# Mutating a minibinder against a TetR family regulator

The target is a bacterial transcriptional regulator of the TetR family. Its binding site is a largely helical surface, with leucines and aromatic residues interspersed with charged side chains.

Target sequence: MAVEKRAPRYVWLDEGLKVLEQEGPGALSIENLSSRTGKTKGSFYHHFKNREVYIEALLEYYGEITSMQLDDGDALEHLKKLTDHVFQIPGGLELAVRAWALYDPVVREFQDRMDHMRLEHLKKVHRKNFDDETLAELKAIKDYSIYIGLQQLRGHYKGENFKELLKWMYVS

Starting binder, 67 residues: MTFWDLIALGAMVYVEVEQLRQKIRNSDDPEEKEELRERIQELLDHFKDLIDAYVDYYDDNDDFRDQ

A model of the two together, with the target as the first chain:
């Protein structure tokens, strides 16, 4: 339903995420976005005061679409729900944003907050098995390090090789 | 679903499987042990299916980068 009709603001944000993934943050100019959307610069300024405001809105939108849909409830229930409702999975978008954070302090602050929330979630999950907070934290760091590392190494592991790697890490 | 969601769910599956394995070790009832083993297998099978779905979707939609 929402896919068929979208507020005009999100046309710009959706395109910005594609630019980030496909071309990188240096291509996030109002001119390039206007060309890609087929909309005018005037239309852009109707929704976003300037590029800085747009970038903040873009990061907020990125956070929304990558926000965890999981609580700390039953794993099997989550597995069944997510398997039935796999719609859009951003390709290398998270890698692109993490790389951008190396050079942009606004993006770095955003990425740091996201990393903190994710690590705290993983600690909470592991505290179900460990009374020792230090062990739960070490398990959380291990999980998150695997996540970050595999984002970076994705190009070395494709198709069946990547499936086997993930299964080895989490199923066996 | 994102790659983050997959990894976070993997941690949840790991924790639940370990809890079930502990219950198996502490049980004296063969029927209970078998039920717990079946539950573990159900979790692992569903997670394998999710891994497959994620990787297949990601591979199909990652083609922009090669252009």

The binder meets this site mainly through two helices. Each mutant is built on the current lead, the best design so far, and compared with it. All structures and binding outcomes here are computed predictions, not measurements.

## M12->I + K48->R

From the model, one would expect M12->I + K48->R to bind about as tightly as the starting design. In helix 1, isoleucine keeps methionine's contacts with target L70, A75 and V125 but not D72. In helix 2, arginine lies against target K167 and V171 as lysine did. Binder E16 loses its hydrogen bond to the target's A75 backbone at no evident net cost. The starting design remains the current lead.

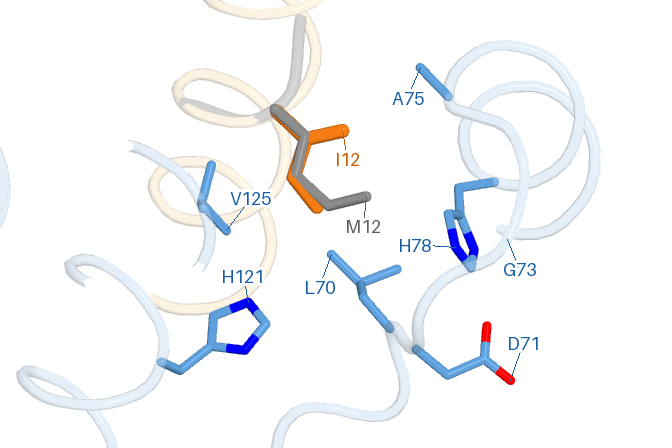
M12->I near target L70, A75 and V125, with the old side chain gray, the new one orange and target residues blue. The close-ups each come from a single predicted structure, whose polar contacts are dashed; the text goes by what most predictions agree on, which may be fewer bonds.

## F47->L + I51->L

In the modelled complex, F47->L + I51->L is predicted to bind less favorably than the current lead. Both positions lie in helix 2. Leucine 47 still reaches target L79, Y170 and V171, while leucine 51 keeps target L166 and K167 but loses K163. Both replacements are hydrophobic, so the loss may reflect size and shape. Neither is kept.

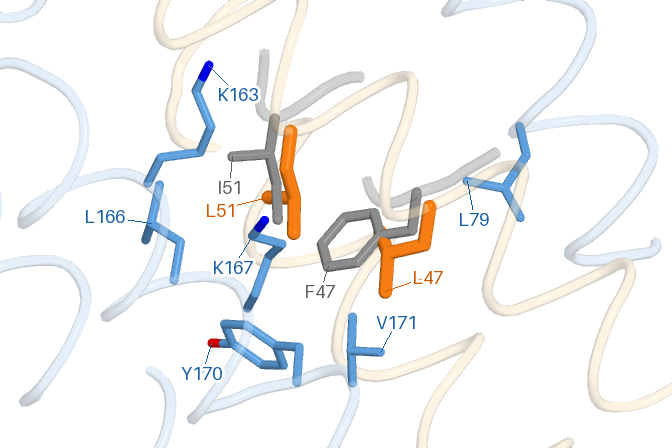
F47->L + I51->L among target L79, K163, L166, K167, Y170 and V171.

## A11->V + H46->Y

Versus the current lead, A11->V + H46->Y is predicted to be the stronger binder. Alanine 11 in helix 1 only grazed the target, whereas valine settles against target L122, H126 and D143, plausibly filling spare room. Tyrosine 46 in helix 2 covers the same target residues as histidine: L76, L79 and K80. Either mutation could contribute, and both carry forward in the new lead.

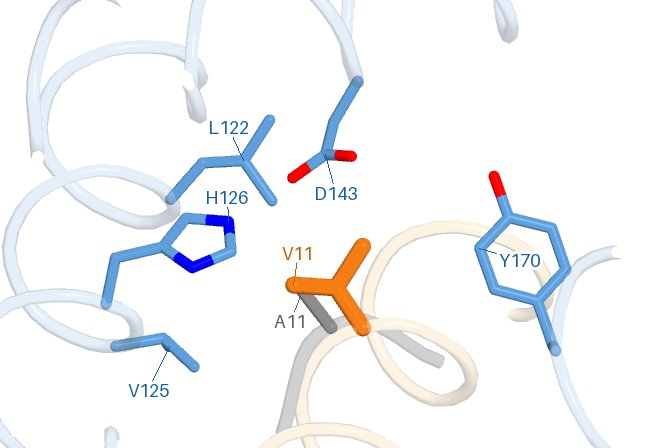
A11->V beside target L122, H126 and D143.

## G10->Y + E42->W

G10->Y + E42->W is predicted to make the binder far less potent than the current lead. Glycine 10 in helix 1 hardly met target Y170, and tyrosine now presses against it, while binder F47 loses that contact. In helix 2, tryptophan 42 gives up glutamate's contact with target L76 and finds no lasting partner. Crowding around target Y170 is one possible cause, and the mutant is dropped.

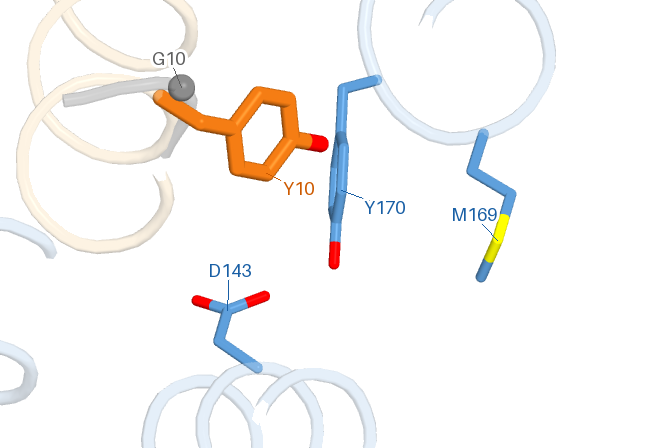
G10->Y near target D143, M169 and Y170.

## E16->A + V55->L

The prediction is that E16->A + V55->L weakens binding. Alanine 16 in helix 1 removes a negative charge near target D74, but also the hydrogen bond to the target's A75 backbone. Leucine 55 in helix 2 keeps target F162 and K163 but loses G159, as does binder D59. These losses together may outweigh any relief from repulsion, and the current lead stands.

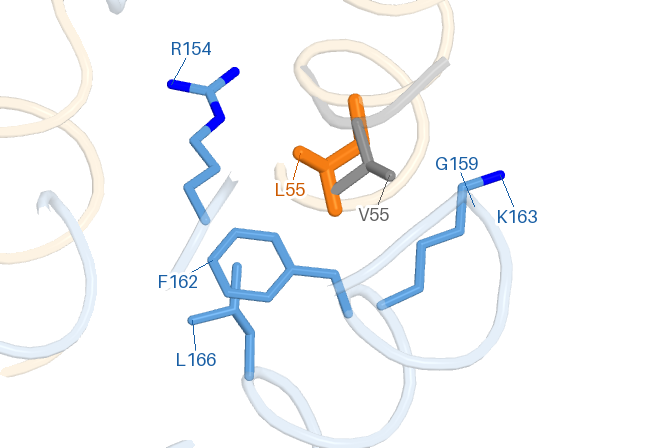
V55->L beside target G159, F162 and K163.

## L44->K + Y58->M

L44->K + Y58->M is expected to bind about as tightly as the current lead. Both sit in helix 2. Lysine, with its long hydrocarbon stem, preserves leucine's contact with target V171. Methionine loses tyrosine's packing against target R154, but binder D62 forms a salt bridge to that arginine, perhaps compensating. Neither mutation is adopted.

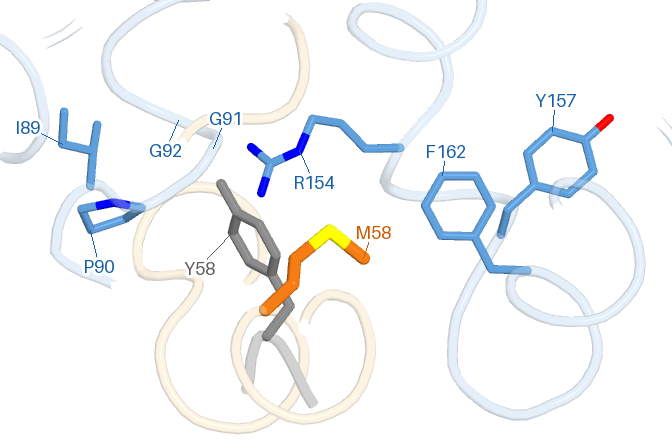
Y58->M near target G91, G92 and R154.

## Q19->M + V55->D

In the simulated complex, Q19->M + V55->D is computed to bind about as favorably as the current lead. Methionine 19 in helix 1 trades a hydrogen bond to the target's K128 backbone for packing against K128 and N129. Aspartate 55 lets go of target G159, F162 and K163. The changes may offset each other, or both may matter little. The current lead is unchanged.

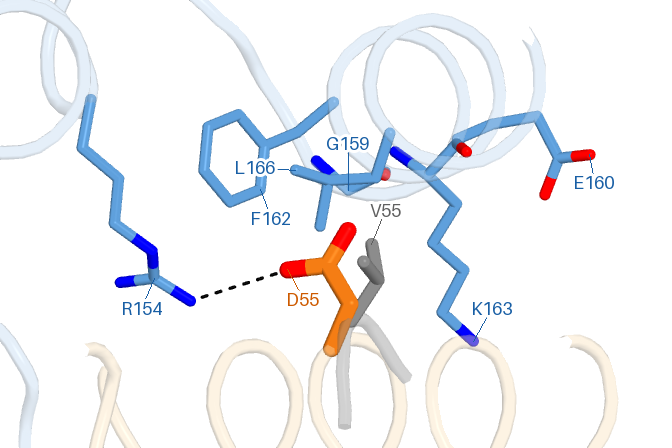
V55->D near target G159, F162 and K163.

## G10->E + D59->N

Against the current lead, G10->E + D59->N is modelled as the weaker binder. Glutamate 10 contacts target Y170, and binder F47 again loses its hold there. Asparagine 59 in helix 2 lacks aspartate's hydrogen bond to the target's G159 backbone. Added bulk, misplaced charge or the missing bond could each be responsible, and the pair is discarded.

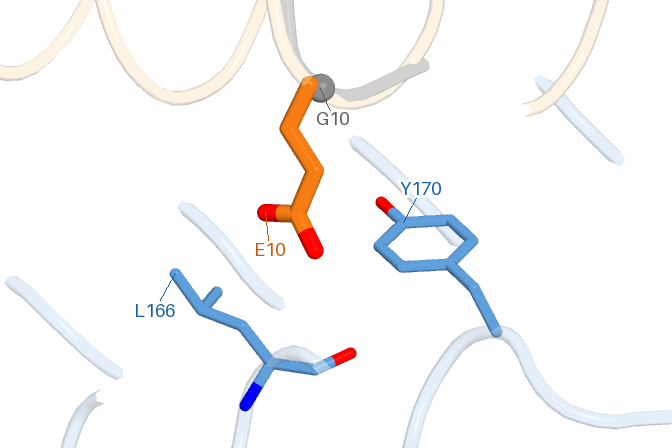
G10->E beside target L166 and Y170.

## G10->K + L50->K

Modelling suggests that G10->K + L50->K leaves the binder far less potent than the current lead. Lysine 10 also meets target Y170. In helix 2, leucine 50 only brushed the target, while lysine lies against target L79 and L82 and hydrogen bonds to their backbones. New contacts need not help: a charge among leucines probably sheds water at a high cost. The mutant is set aside.

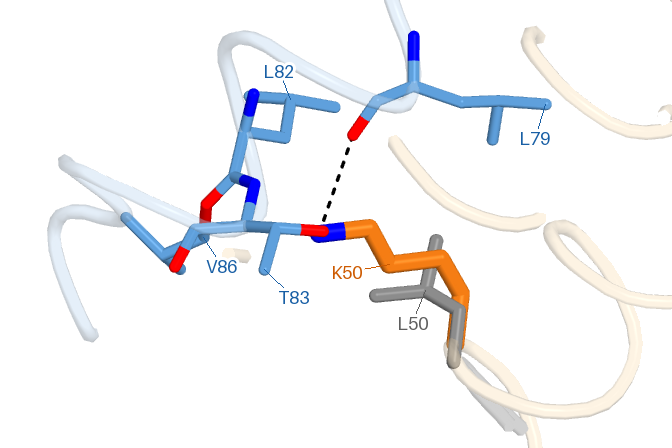
L50->K among target L79, L82, T83 and V86.

## F3->L + D59->E

My expectation is that F3->L + D59->E leaves binding about unchanged. Leucine 3 in helix 1 retains target Y147, L150 and Q151, losing F162, so a ring seems dispensable here. Glutamate 59 preserves both the charge and the hydrogen bond to the target's G159 backbone. The current lead stays.

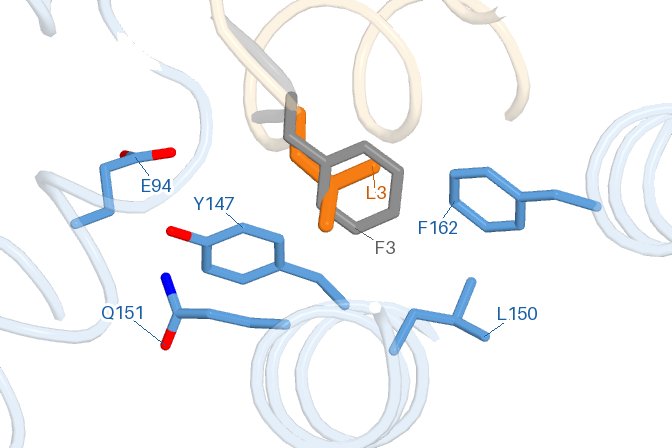
F3->L among target Y147, L150, Q151 and F162.

## F3->M + W4->T

One would expect F3->M + W4->T to bind far more weakly than the current lead. Tryptophan 4 in helix 1 spanned target R118, H121, L122, Y144 and Y147. Threonine hydrogen bonds to target R118 and Y147 and touches M68, but abandons the rest. Methionine 3 exchanges target L150 and Q151 for R154. Small polar contacts seem a poor substitute for a broad ring, although either mutation could contribute. Both are rejected.

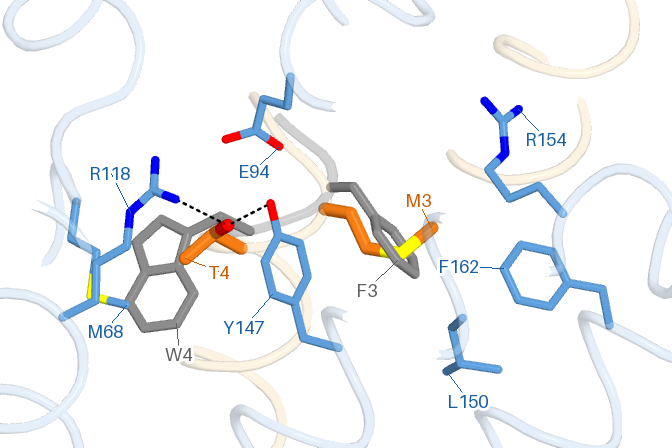
F3->M + W4->T near target M68, R118, Y147, R154 and F162.

## V11->K + Y57->S

In simulations, V11->K + Y57->S is predicted to bind far less favorably than the current lead. Lysine 11 forms a salt bridge with target D143 and reaches Y170, but loses H126. Serine 57 in helix 2 gives up tyrosine's contact with target Q88. The salt bridge may not repay placing a charge beside target L122, and the missing ring may add to the loss. Neither mutation goes forward.

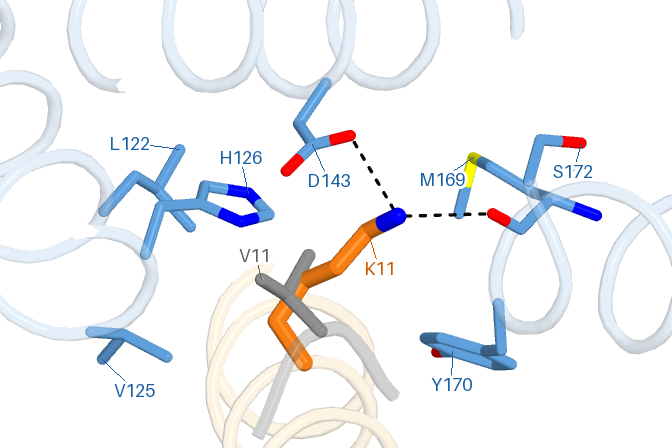
V11->K among target L122, H126, D143 and Y170.

## W4->V + Y46->H

Versus the current lead, W4->V + Y46->H is predicted to be much the weaker binder. Like threonine, valine 4 meets target M68, R118 and Y147 but misses H121, L122 and Y144. Position 46 returns to histidine with the same neighbors. The recurring loss points toward the tryptophan, though the reversion may share the blame. The current lead is retained.

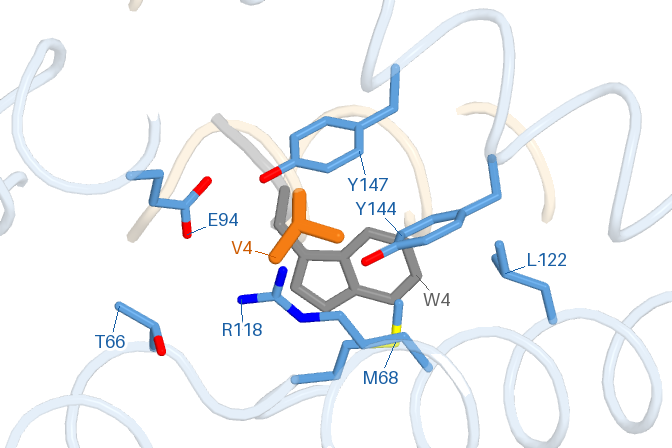
W4->V near target M68, R118, L122, Y144 and Y147.

## L9->E + M12->F

L9->E + M12->F is computed to render the binder less potent than the current lead. In helix 1, glutamate 9 hydrogen bonds to target H78 but brings a charge against L79 and L82, where leucine is probably better suited. Phenylalanine 12 keeps target A75 and V125 and loses H78. Binder E16 also loses its hydrogen bond to target A75. The pair is dropped.

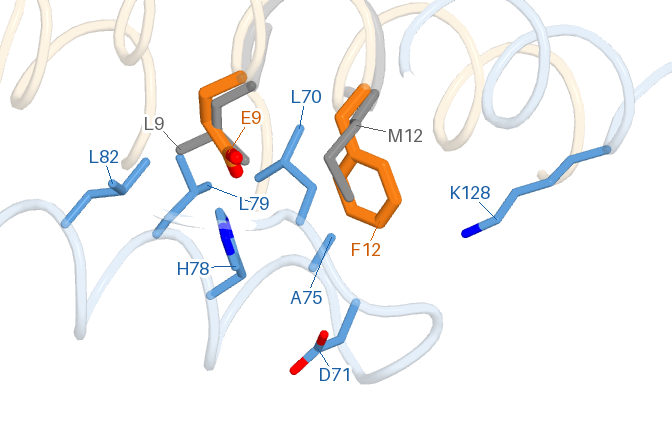
L9->E + M12->F beside target A75, H78, L79 and L82.

## Y14->K + Y58->E

The prediction is that Y14->K + Y58->E strengthens binding. Tyrosine 14 in helix 1 had no stable partner in the current lead, whereas lysine lies along target Y170 and hydrogen bonds to the backbone of M169. Glutamate 58 replaces packing against target R154 with a salt bridge. Both are plausible gains, and their shares cannot be separated. This mutant becomes the current lead.

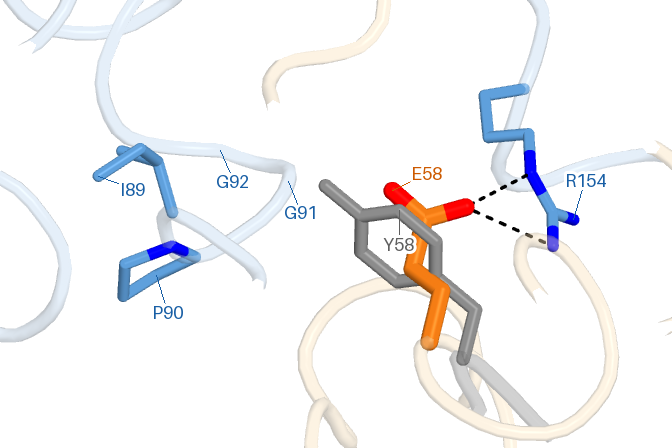
Y58->E near target G91, G92 and R154.

## E16->Q + L43->T

E16->Q + L43->T is expected to bind roughly as tightly as the current lead. Glutamine 16 replaces repulsion from target D74 with a hydrogen bond and keeps the bond to A75. Threonine 43 in helix 2, however, loses leucine's packing against target A75 and L76. A gain and a loss may cancel, and neither mutation is kept.

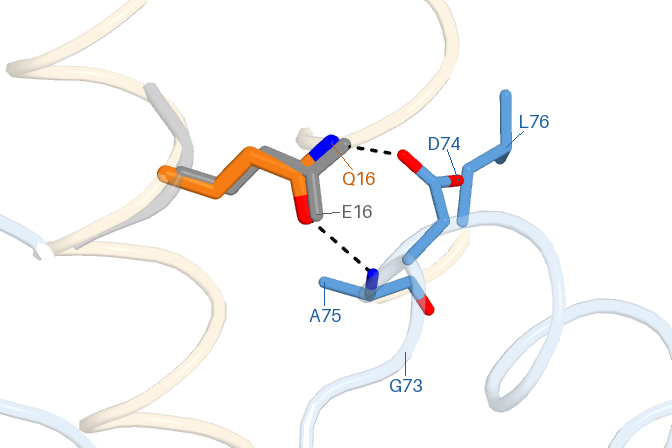
E16->Q beside target D74, A75 and L76.

## A8->Y + L43->V

In the modelled complex, A8->Y + L43->V binds about as favorably as the current lead. Alanine 8 in helix 1 scarcely reached the target, while tyrosine rests on target L70, H121, L122 and V125. Valine 43 keeps target L76 but loses A75, and binder V13 leaves target L79. The added packing may only balance these losses, so the current lead holds.

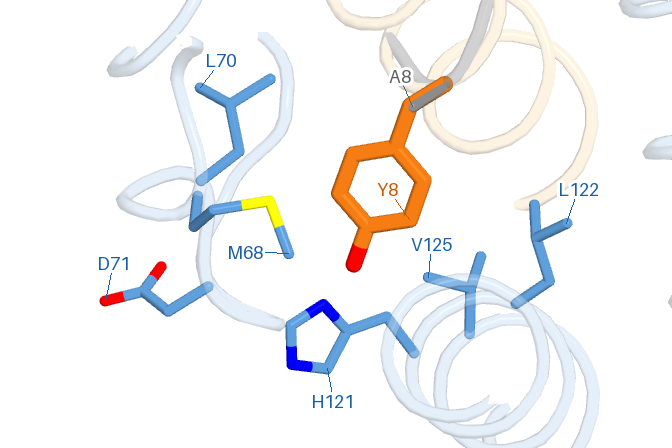
A8->Y among target L70, H121, L122 and V125.

## The final design

The best design carries A11->V + Y14->K + H46->Y + Y58->E. It is predicted to bind far better than the starting design, and its interface is modelled with confidence.

Final sequence: MTFWDLIALGVMVKVEVEQLRQKIRNSDDPEEKEELRERIQELLDYFKDLIDAYVDYEDDNDDFRDQ

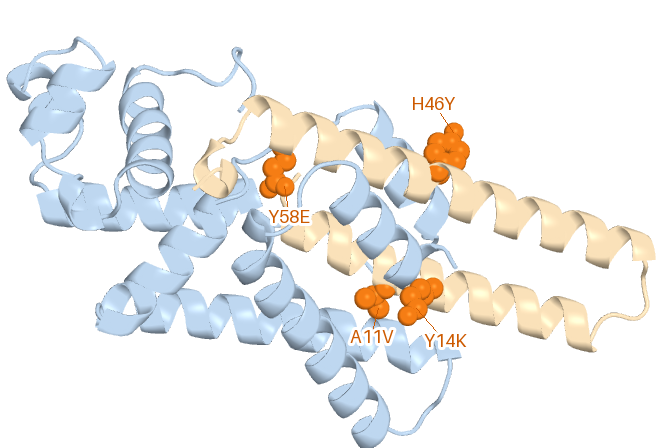
The final complex, with the target pale blue, the binder pale orange and the side chains that differ from the start as orange spheres.

## What this target wants from a binder

Because the mutations came in pairs, lessons about single positions are inferences. The predictions favor a hydrophobic center. On binder helix 1, that means a large aromatic at position 4 against target L122, Y144 and Y147, phenylalanine or leucine at 3, leucine at 9, glycine at 10 and a compact nonpolar residue such as valine at 11. On helix 2, they favor binder Y46, F47 and I51, which together cover target L76, L79, L166 and Y170.

Around that center, the predictions favor polar groups with specific partners: binder K14 with the target's M169 backbone, binder E58 with target R154, and an acidic residue at 59 with the target's G159 backbone. Binder positions 8, 19, 43, 44 and 48 appear tolerant of the replacements tried.

The predictions argue against shrinking binder W4, placing a long or bulky side chain at 10, or introducing charge at 9, 11 or 50, even when the new residue gains a hydrogen bond or salt bridge.